# Designing a nanobody against the repressor SdpR

The target was the bacterial transcriptional repressor SdpR: MSYLTEFFKIVSDETRLRIVILLAQGDLYVCQISGILNLSQPKVSKHLSKLRDLNYVVDERKEKYILYSLNLKDDVIKKLVQNIAENIEHYPVLSEDRKHLADKQIHLSQCKTKLPG

The starting binder was a nanobody: QVQLVESGGGLVQPGGSLRLSCAASGSISSNRIMGWYRQAPGKQRELVAHIFRLGGTNYADSVKGRFTISRDNAKNTVYLQMNSLKPEDTAVYYCNEGRQSIVDVLAGIVDEDASWGQGTQVTVSS

Folding the sequences together gives this model.
Amino acid sequence: MSYLTEFFKIVSDETRLRIVILLAQGDLYVCQISGILNLSQPKVSKHLSKLRDLNYVVDERKEKYILYSLNLKDDVIKKLVQNIAENIEHYPVLSEDRKHLADKQIHLSQCKTKLPG
Amino acid sequence: QVQLVESGGGLVQPGGSLRLSCAASGSISSNRIMGWYRQAPGKQRELVAHIFRLGGTNYADSVKGRFTISRDNAKNTVYLQMNSLKPEDTAVYYCNEGRQSIVDVLAGIVDEDASWGQGTQVTVSS
């Protein structure tokens, strides 16, 4: 089974595609991803776990939070993800997710009292 | 542990260009971001640009379209190409390396655990 087929299968899920495209723009805490996607932290963590099991993301504890970073090793996959992120205006759901990166109210309400993911 | 050395500053006329370099001597974690900040006399240090490991970039509004951040991973070096320079770009430019979410970067939160360089002076005057 090729790495391309495996990648396409995992990102065929809308939530996982949104997570991958967000992380292509920069690192994020679980609580921030949860706030942007408007999904519970357990649901977001489940999707992140699937991506982590395939080594598409890595995580790091910083203080009481877990910081996630994209970890794509295949050059073709990296270019594909970067191309989507560079053309995000054509995809309303992804564009809205990007706008929420700067929405302080979402992140303060989601992250201020949450336990690490 | 990481030492950062900025270079490429100098005196330039308005409308001119400069290319800043930030060389890292030591191990850089693959999860760390690299960024440029600047500080003019009597002002607070402000964000100029960030670049993440996979090449995601973010710019301050005041420099968008004029400045470009880039990275050469083989050389452990981050660049800031500064075009169409204005007198208000006059400042000491610092690079840093840290661990921070893009949400925190966009909110203007400085990573207190970041490594900082010594700075390079950029002066834009006629």
């Amino acid at each position: 089974m090729s790495y391309l087929t495996e990648f396409f299968k995992i990102v065929s899920d809308e939530t996982r595609l949104r997570i991958v495209i967000l992380l292509a723009q920069g690192d994020l805490y679980v609580c921030q991803i949860s706030g942007i996607l408007n999904l519970s932290q357990p649901k977001v963590s489940k999707h992140l776990s699937k991506l982590r099991d395939l080594n598409y993301v890595v995580d790091e504890r910083k203080e009481k939070y877990i910081l996630y970073s994209l970890n794509l090793k295949d050059d073709v996959i990296k270019k594909l993800v970067q191309n989507i992120a560079e053309n995000i205006e054509h995809y309303p759901v992804l564009s809205e997710d990007r706008k929420h990166l700067a929405d302080k109210q979402i992140h303060l309400s989601q992250c201020k009292t949450k336990l690490p993911g | 542990q990481v030492q950062l050395v900025e270079s490429g500053g100098g005196l330039v006329q308005p409308g001119g260009s400069l290319r800043l370099s930030c060389a890292a001597s030591g191990s850089i974690s693959s999860n760390r971001i690299m960024g440029w900040y600047r500080q003019a006399p009597g002002k607070q240090r402000e964000l100029v640009a960030h670049i993440f490991r996979l090449g995601g970039t973010n710019y301050a509004d005041s420099v968008k379209g004029r400045f470009t951040i880039s990275r050469d991973n083989a050389k452990n070096t981050v660049y800031l190409q500064m075009n169409s320079l204005k007198p208000e770009d006059t400042a000491v430019y610092y690079c840093n390396e840290g661990r921070q979410s893009i949400v925190d970067v966009l909110a203007g939160i400085v990573d207190e655990d970041a490594s900082w360089g010594q700075g390079t002076q950029v002066t834009v005057s006629s």

The site centered on the target's A24 to Y29, flanked by the helix carrying Q32, strands carrying E60, K62 and L70, and a helical patch around L101 and H107. The binder approached mainly through its CDR3 loop. Residues are numbered sequentially along each chain, without an antibody numbering scheme.

All structures and binding outcomes here were computed, not measured. Each mutant was built on the reference, the best design up to that point, and its substitutions were kept only if it improved on that design.

## Mutant 1

R53->L/S101->L was strongly disfavored by the calculation. The binder's R53, in CDR2, had only grazed target L70, whereas its S101, in CDR3, had packed against target Y29 and hydrogen-bonded to Q32. Leucine is bulkier than serine and cannot form that bond, but no reliable complex emerged to test this explanation.

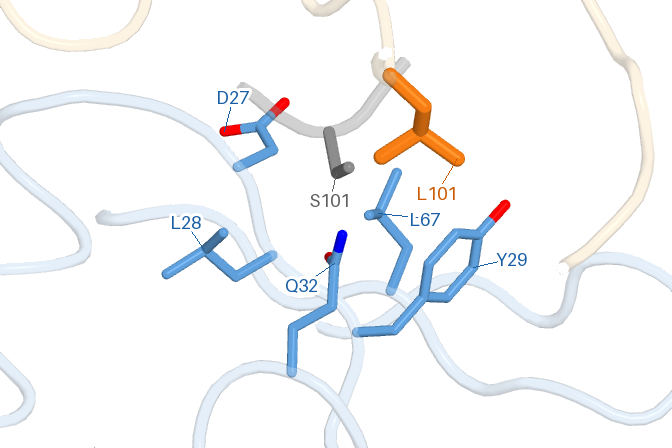
S101->L near target Y29 and Q32, with the old side chain gray, the new one orange and target residues blue. Here and below, any dashes link polar atoms that lie close in one sampled model; the description keeps to bonds found in a majority of the models.

## Mutant 2

I33->Q/L106->I gave a better predicted binder and became the reference. In CDR1, I33 had lacked a steady partner, but glutamine's amide hydrogen-bonded to target D27. In CDR3, isoleucine kept leucine's contact with target L101 and added A102. Either gain may have helped. Binder L54 also traded a backbone hydrogen bond to target Q82 for packing against N71.

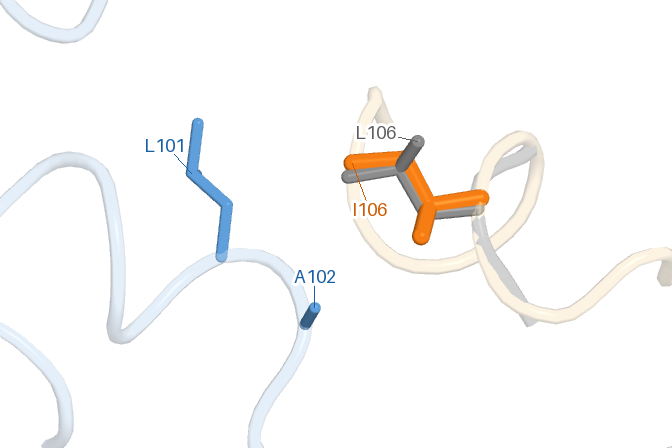
L106->I beside target L101 and A102.

## Mutant 3

Q100->E/V103->L was predicted to be very harmful. The binder's L103 added target L28 to valine's partners, Q32, L101 and H107, but binder I106 lost its packing. The longer side chain may have displaced the loop. The substitution at binder position 100 also put a negative charge near target D27.

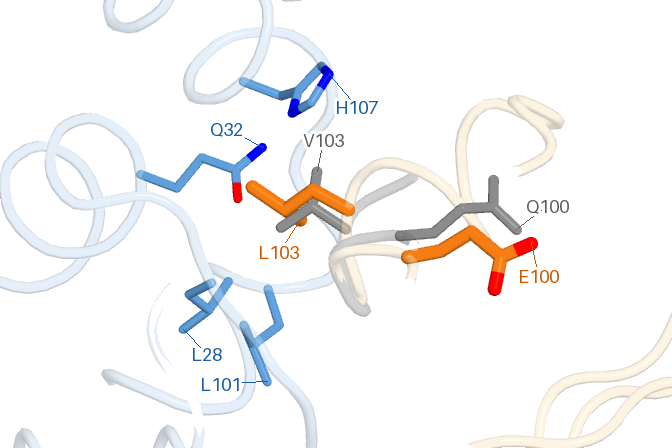
V103->L and Q100->E, with target L28, Q32, L101 and H107.

## Mutant 4

The calculation disfavored F52->T/D111->E. The ring of binder F52, in CDR2, had lain against target G26 and D27, a surface the smaller threonine hardly reached. Glutamate preserved the CDR3 salt bridge to target K62, so lost packing seemed the likelier cause.

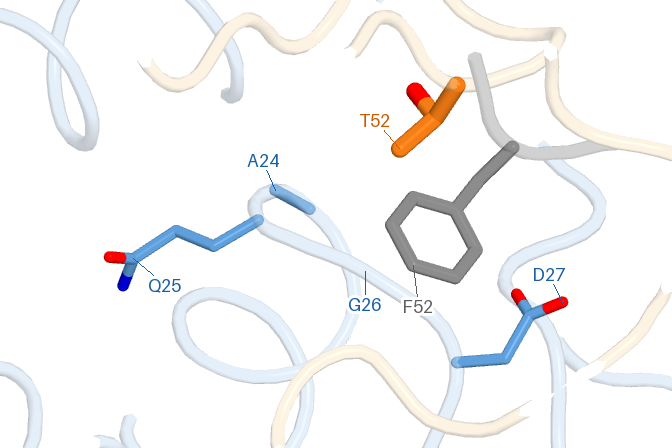
F52->T beside target A24 to D27.

## Mutant 5

G56->D/D104->G made a much poorer predicted binder, with no dependable binding arrangement. Binder G56 had only brushed target A24 and Q25, and binder D104 had skimmed Y29, Q32 and T113. Such light contacts did not explain the result, although exchanging glycines can alter a loop's shape.

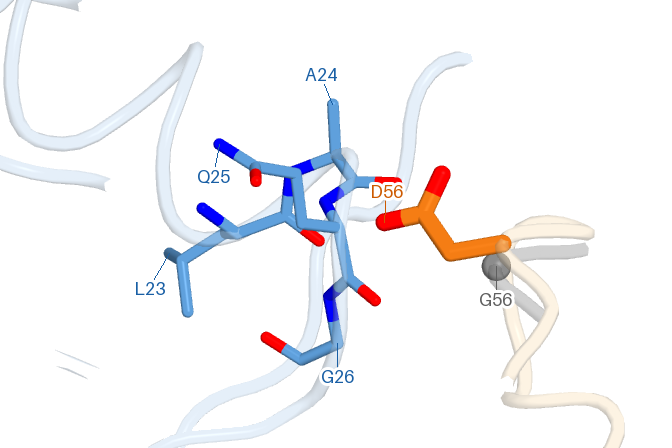
G56->D near target A24 and Q25, with the mutant laid onto the earlier design's pose.

## Mutant 6

R99->Y/V103->F was heavily disfavored by the calculation. Tyrosine hydrogen-bonded to target E60 and packed against L67, but could not reproduce arginine's salt bridge to E60. Phenylalanine reached beyond valine's partners to the target's L28, I36 and I106. Broader contact evidently did not suffice, perhaps because of crowding or the lost charge.

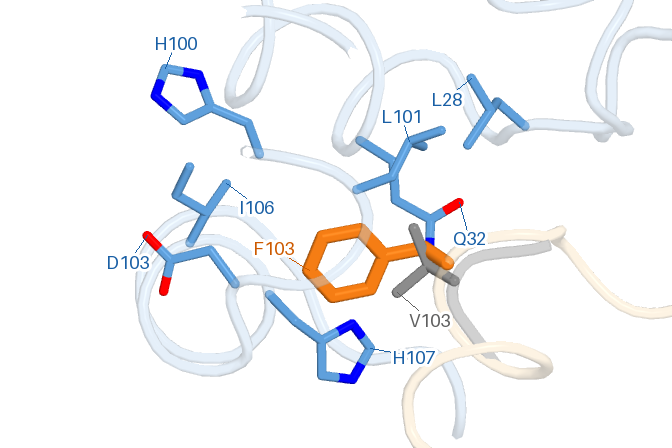
V103->F among target L28, Q32, L101, I106 and H107.

## Mutant 7

S101->G/I109->V was predicted to be harmful. Glycine gave up serine's packing on target Y29 and its hydrogen bond to Q32. Further along CDR3, valine lost isoleucine's contacts with target T113 and K114. Either loss could have mattered.

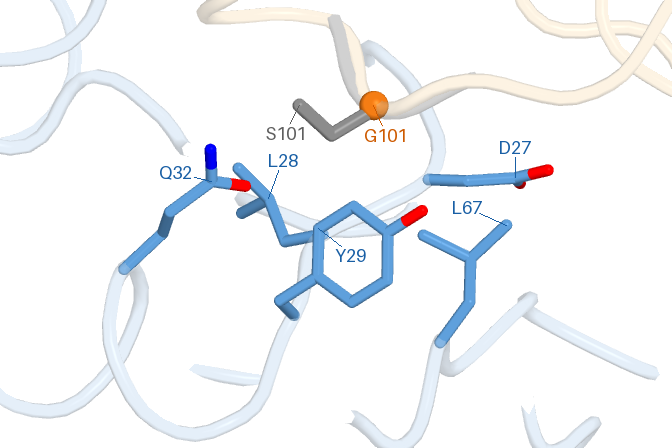
S101->G near target Y29 and Q32.

## Mutant 8

G56->R/T57->A was predicted to be harmless but no improvement, so the reference stayed. Arginine packed against target Q25, which glycine had only grazed, while alanine lost threonine's faint contact there. This edge of CDR2 appeared tolerant.

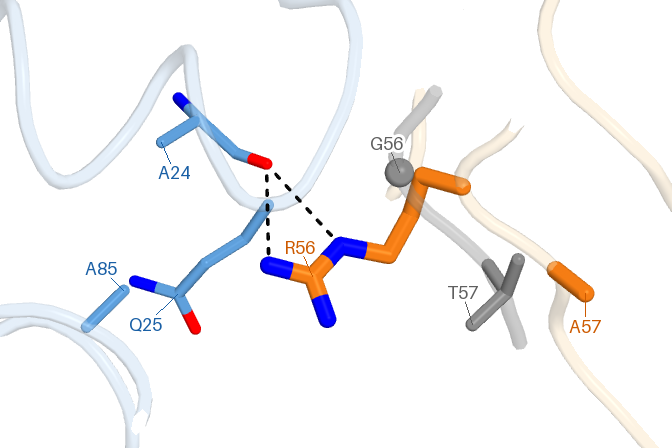
G56->R and T57->A, with target A24, Q25 and A85.

## Mutant 9

L54->F/S101->F produced a far poorer predicted binder that sat differently on the target. Binder position 54 kept target L70 but exchanged N71 for A24 and Q82. Binder F101 left target Y29 and Q32 for A102, suggesting that a ring did not fit serine's place.

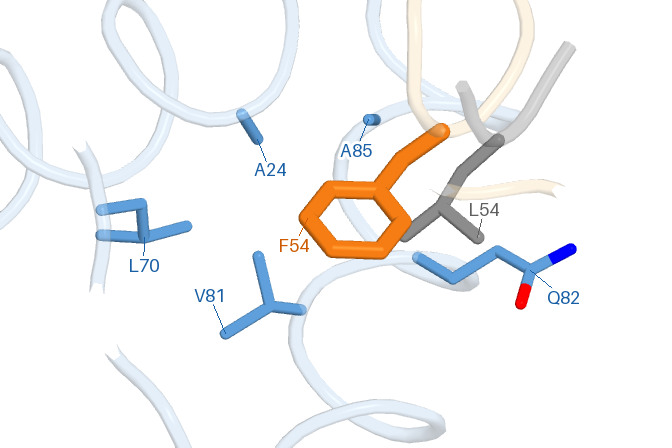
L54->F near target A24, L70 and Q82, with the old binder laid onto the new pose.

## Mutant 10

The calculation strongly disfavored F52->K/D111->N. Lysine packed against target Q25 instead of G26 and D27, and neutral asparagine lost the salt bridge to target K62. A new salt bridge from binder R53 to target D27 apparently could not compensate.

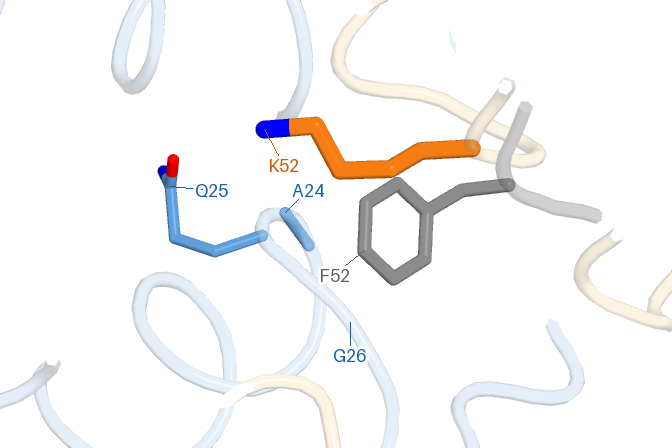
F52->K near target A24, Q25 and G26, with the old binder laid onto the new pose.

## Mutant 11

Q33->K/F52->T was predicted to be very harmful. Lysine replaced glutamine's hydrogen bond to target D27 with a salt bridge and packed against G26 and D27, while threonine again made only glancing contact. An attractive charge pair seemingly could not stand in for the ring.

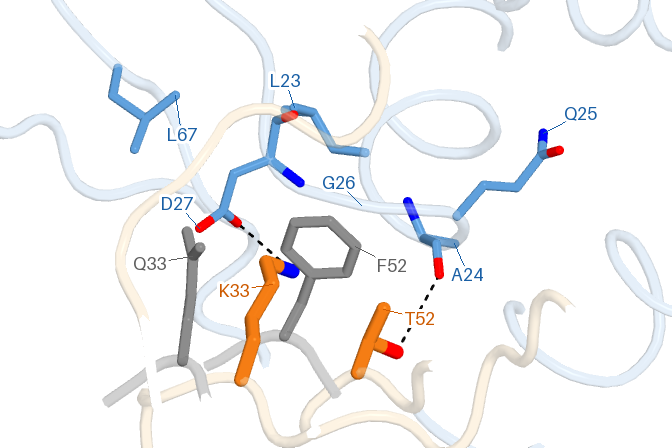
F52->T and Q33->K beside target Q25, G26 and D27.

## Mutant 12

Q33->N/V103->A was a poorer predicted binder, despite new contacts elsewhere. Asparagine retained the hydrogen bond to target D27, but alanine lost target Q32 and L101, keeping only H107. Alongside mutants 3 and 6, this suggested that valine was about the right size.

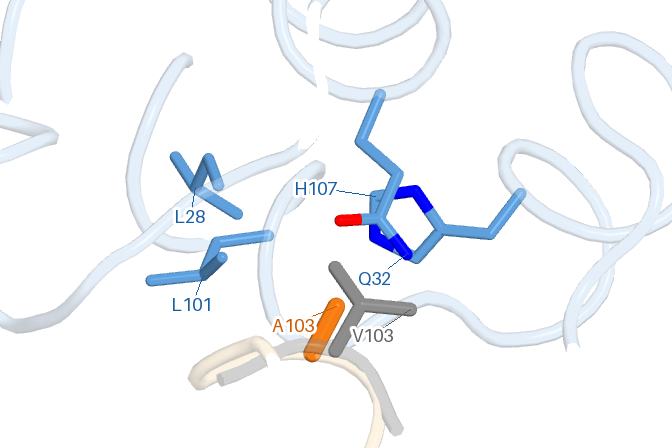
V103->A with target L28, Q32, L101 and H107.

## Mutant 13

I109->V/D111->E was predicted to be harmless, with no gain to carry forward. Binder position 109 shifted from target T113 and K114 to P116, and glutamate kept the salt bridge to K62. This tolerance pointed to F52->T and S101->G as the likely liabilities in mutants 4 and 7.

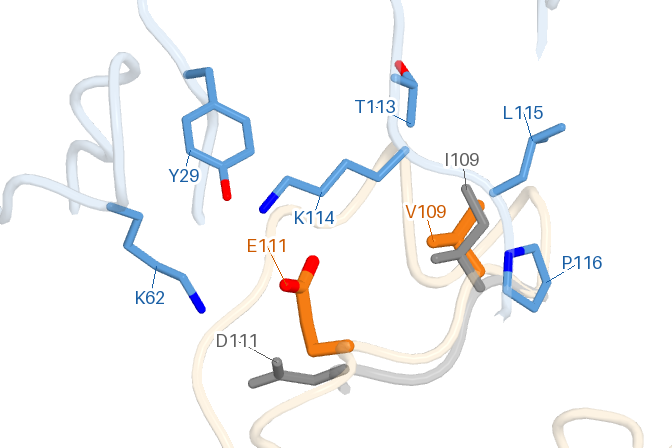
I109->V and D111->E, with target K62 and T113 to P116.

## Mutant 14

S101->Q/I109->V was sharply disfavored by the calculation, and no trustworthy complex formed. Since valine had been tolerated in mutant 13, suspicion fell on glutamine. It can hydrogen-bond, but was probably too long for serine's niche by target Y29 and Q32.

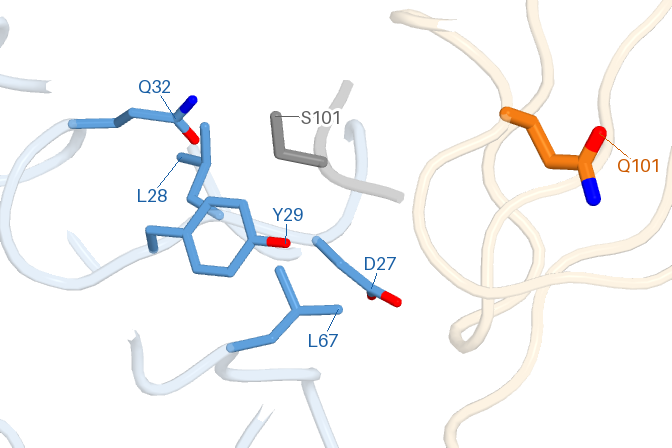
S101->Q near target Y29 and Q32, with the mutant laid onto the earlier design's pose.

## Mutant 15

F52->Y/I102->F yielded a much poorer predicted binder. Tyrosine kept target G26 but lost D27. Binder F102 preserved isoleucine's backbone hydrogen bond to D27 but lost target L28, and binder V103 and I106 both left target L101. The ring may have pried CDR3 off this hydrophobic patch.

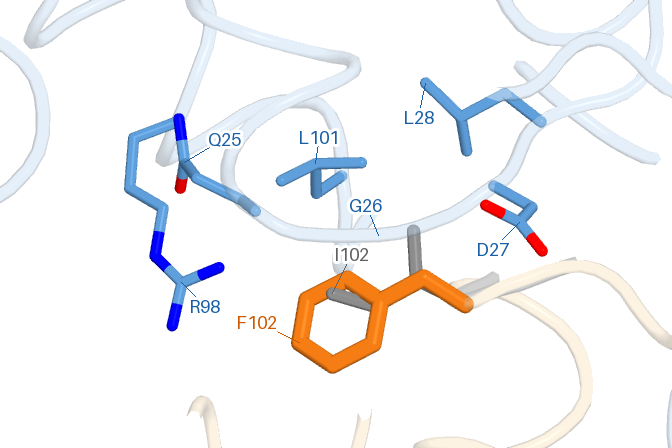
I102->F among target Q25, G26, D27, L28 and L101.

## Mutant 16

Q33->Y/S101->R was predicted to be severely harmful. Both substitutions put large side chains where smaller ones had formed hydrogen bonds, to target D27 and Q32 respectively. Without a credible complex the cause remained uncertain, though crowding would fit the earlier enlargements of binder S101.

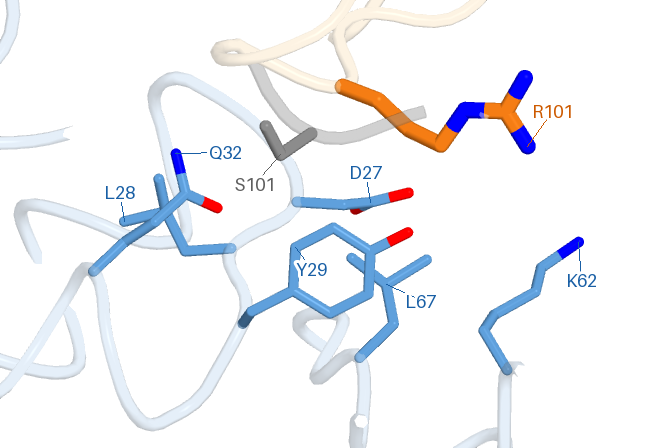
S101->R near target Y29, Q32 and K62.

## Mutant 17

The calculation favored I28->T/R53->G, which became the reference. Neither residue at binder position 28, in CDR1, touched the target steadily, and glycine merely removed arginine's faint contacts with target V58 and S69. The contacts did not explain the gain, though glycine may have let CDR2 settle differently.

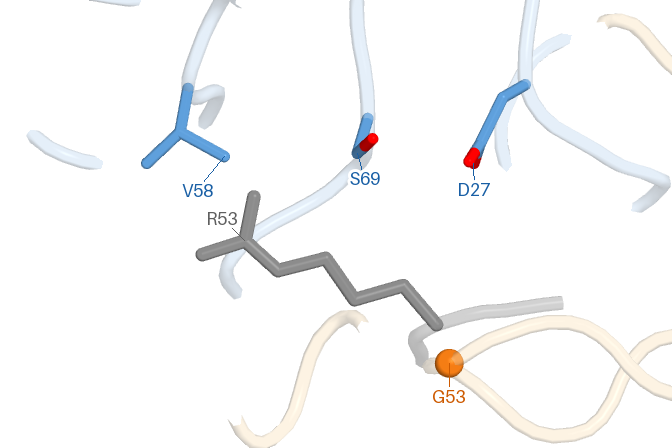
R53->G near target D27, V58 and S69.

## Mutant 18

L54->S/I109->R was predicted to be helpful and was kept. In the reference, binder L54 had packed against target A24, L70 and K78, with a backbone hydrogen bond to Q82. Serine kept A24 and L70 and hydrogen-bonded to A24's backbone. Arginine abandoned isoleucine's packing on target L115 and P116. The gain could reflect the new bond, a polar residue better suited to solvent, or both.

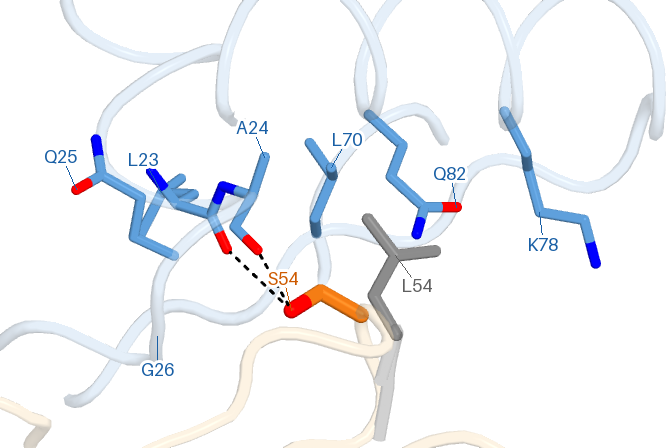
L54->S near target A24, L70, K78 and Q82.

## What the target wants

Mutant 18 was the best design overall, a far better predicted binder than the start, with a confidently modeled interface. It carried I28->T/I33->Q/R53->G/L54->S/L106->I/I109->R.

Its sequence was: QVQLVESGGGLVQPGGSLRLSCAASGSTSSNRQMGWYRQAPGKQRELVAHIFGSGGTNYADSVKGRFTISRDNAKNTVYLQMNSLKPEDTAVYYCNEGRQSIVDVIAGRVDEDASWGQGTQVTVSS

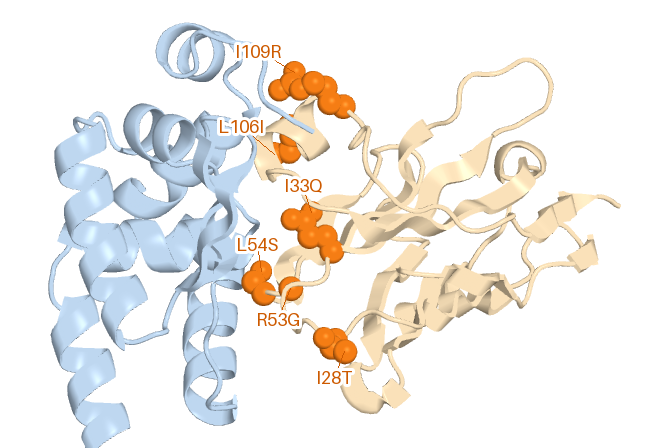
The final complex, with the target pale blue, the binder pale orange and side chains that differ from the start as orange spheres.

The predictions favored a closely fitted CDR3. Binder position 101 suited a small hydrogen-bonding serine against target Y29 and Q32. The binder's I102, V103 and I106 supplied branched hydrophobic side chains around target L101, with I102 also bonding through its backbone to target D27. Charge pairs completed the loop: binder R99 with target E60, and an acid at binder position 111 with target K62.

Outside CDR3, the favored designs had binder F52 over target G26 and D27, a hydrogen-bond donor at position 33 facing D27, and a small polar residue at position 54 beside target A24. Binder positions 56, 57 and 109 appeared more forgiving.

Because substitutions came in pairs, individual roles remain inferences. Still, the predictions argued against enlarging binder positions 101 to 103, trimming S101 or V103, replacing F52, or giving up either salt bridge.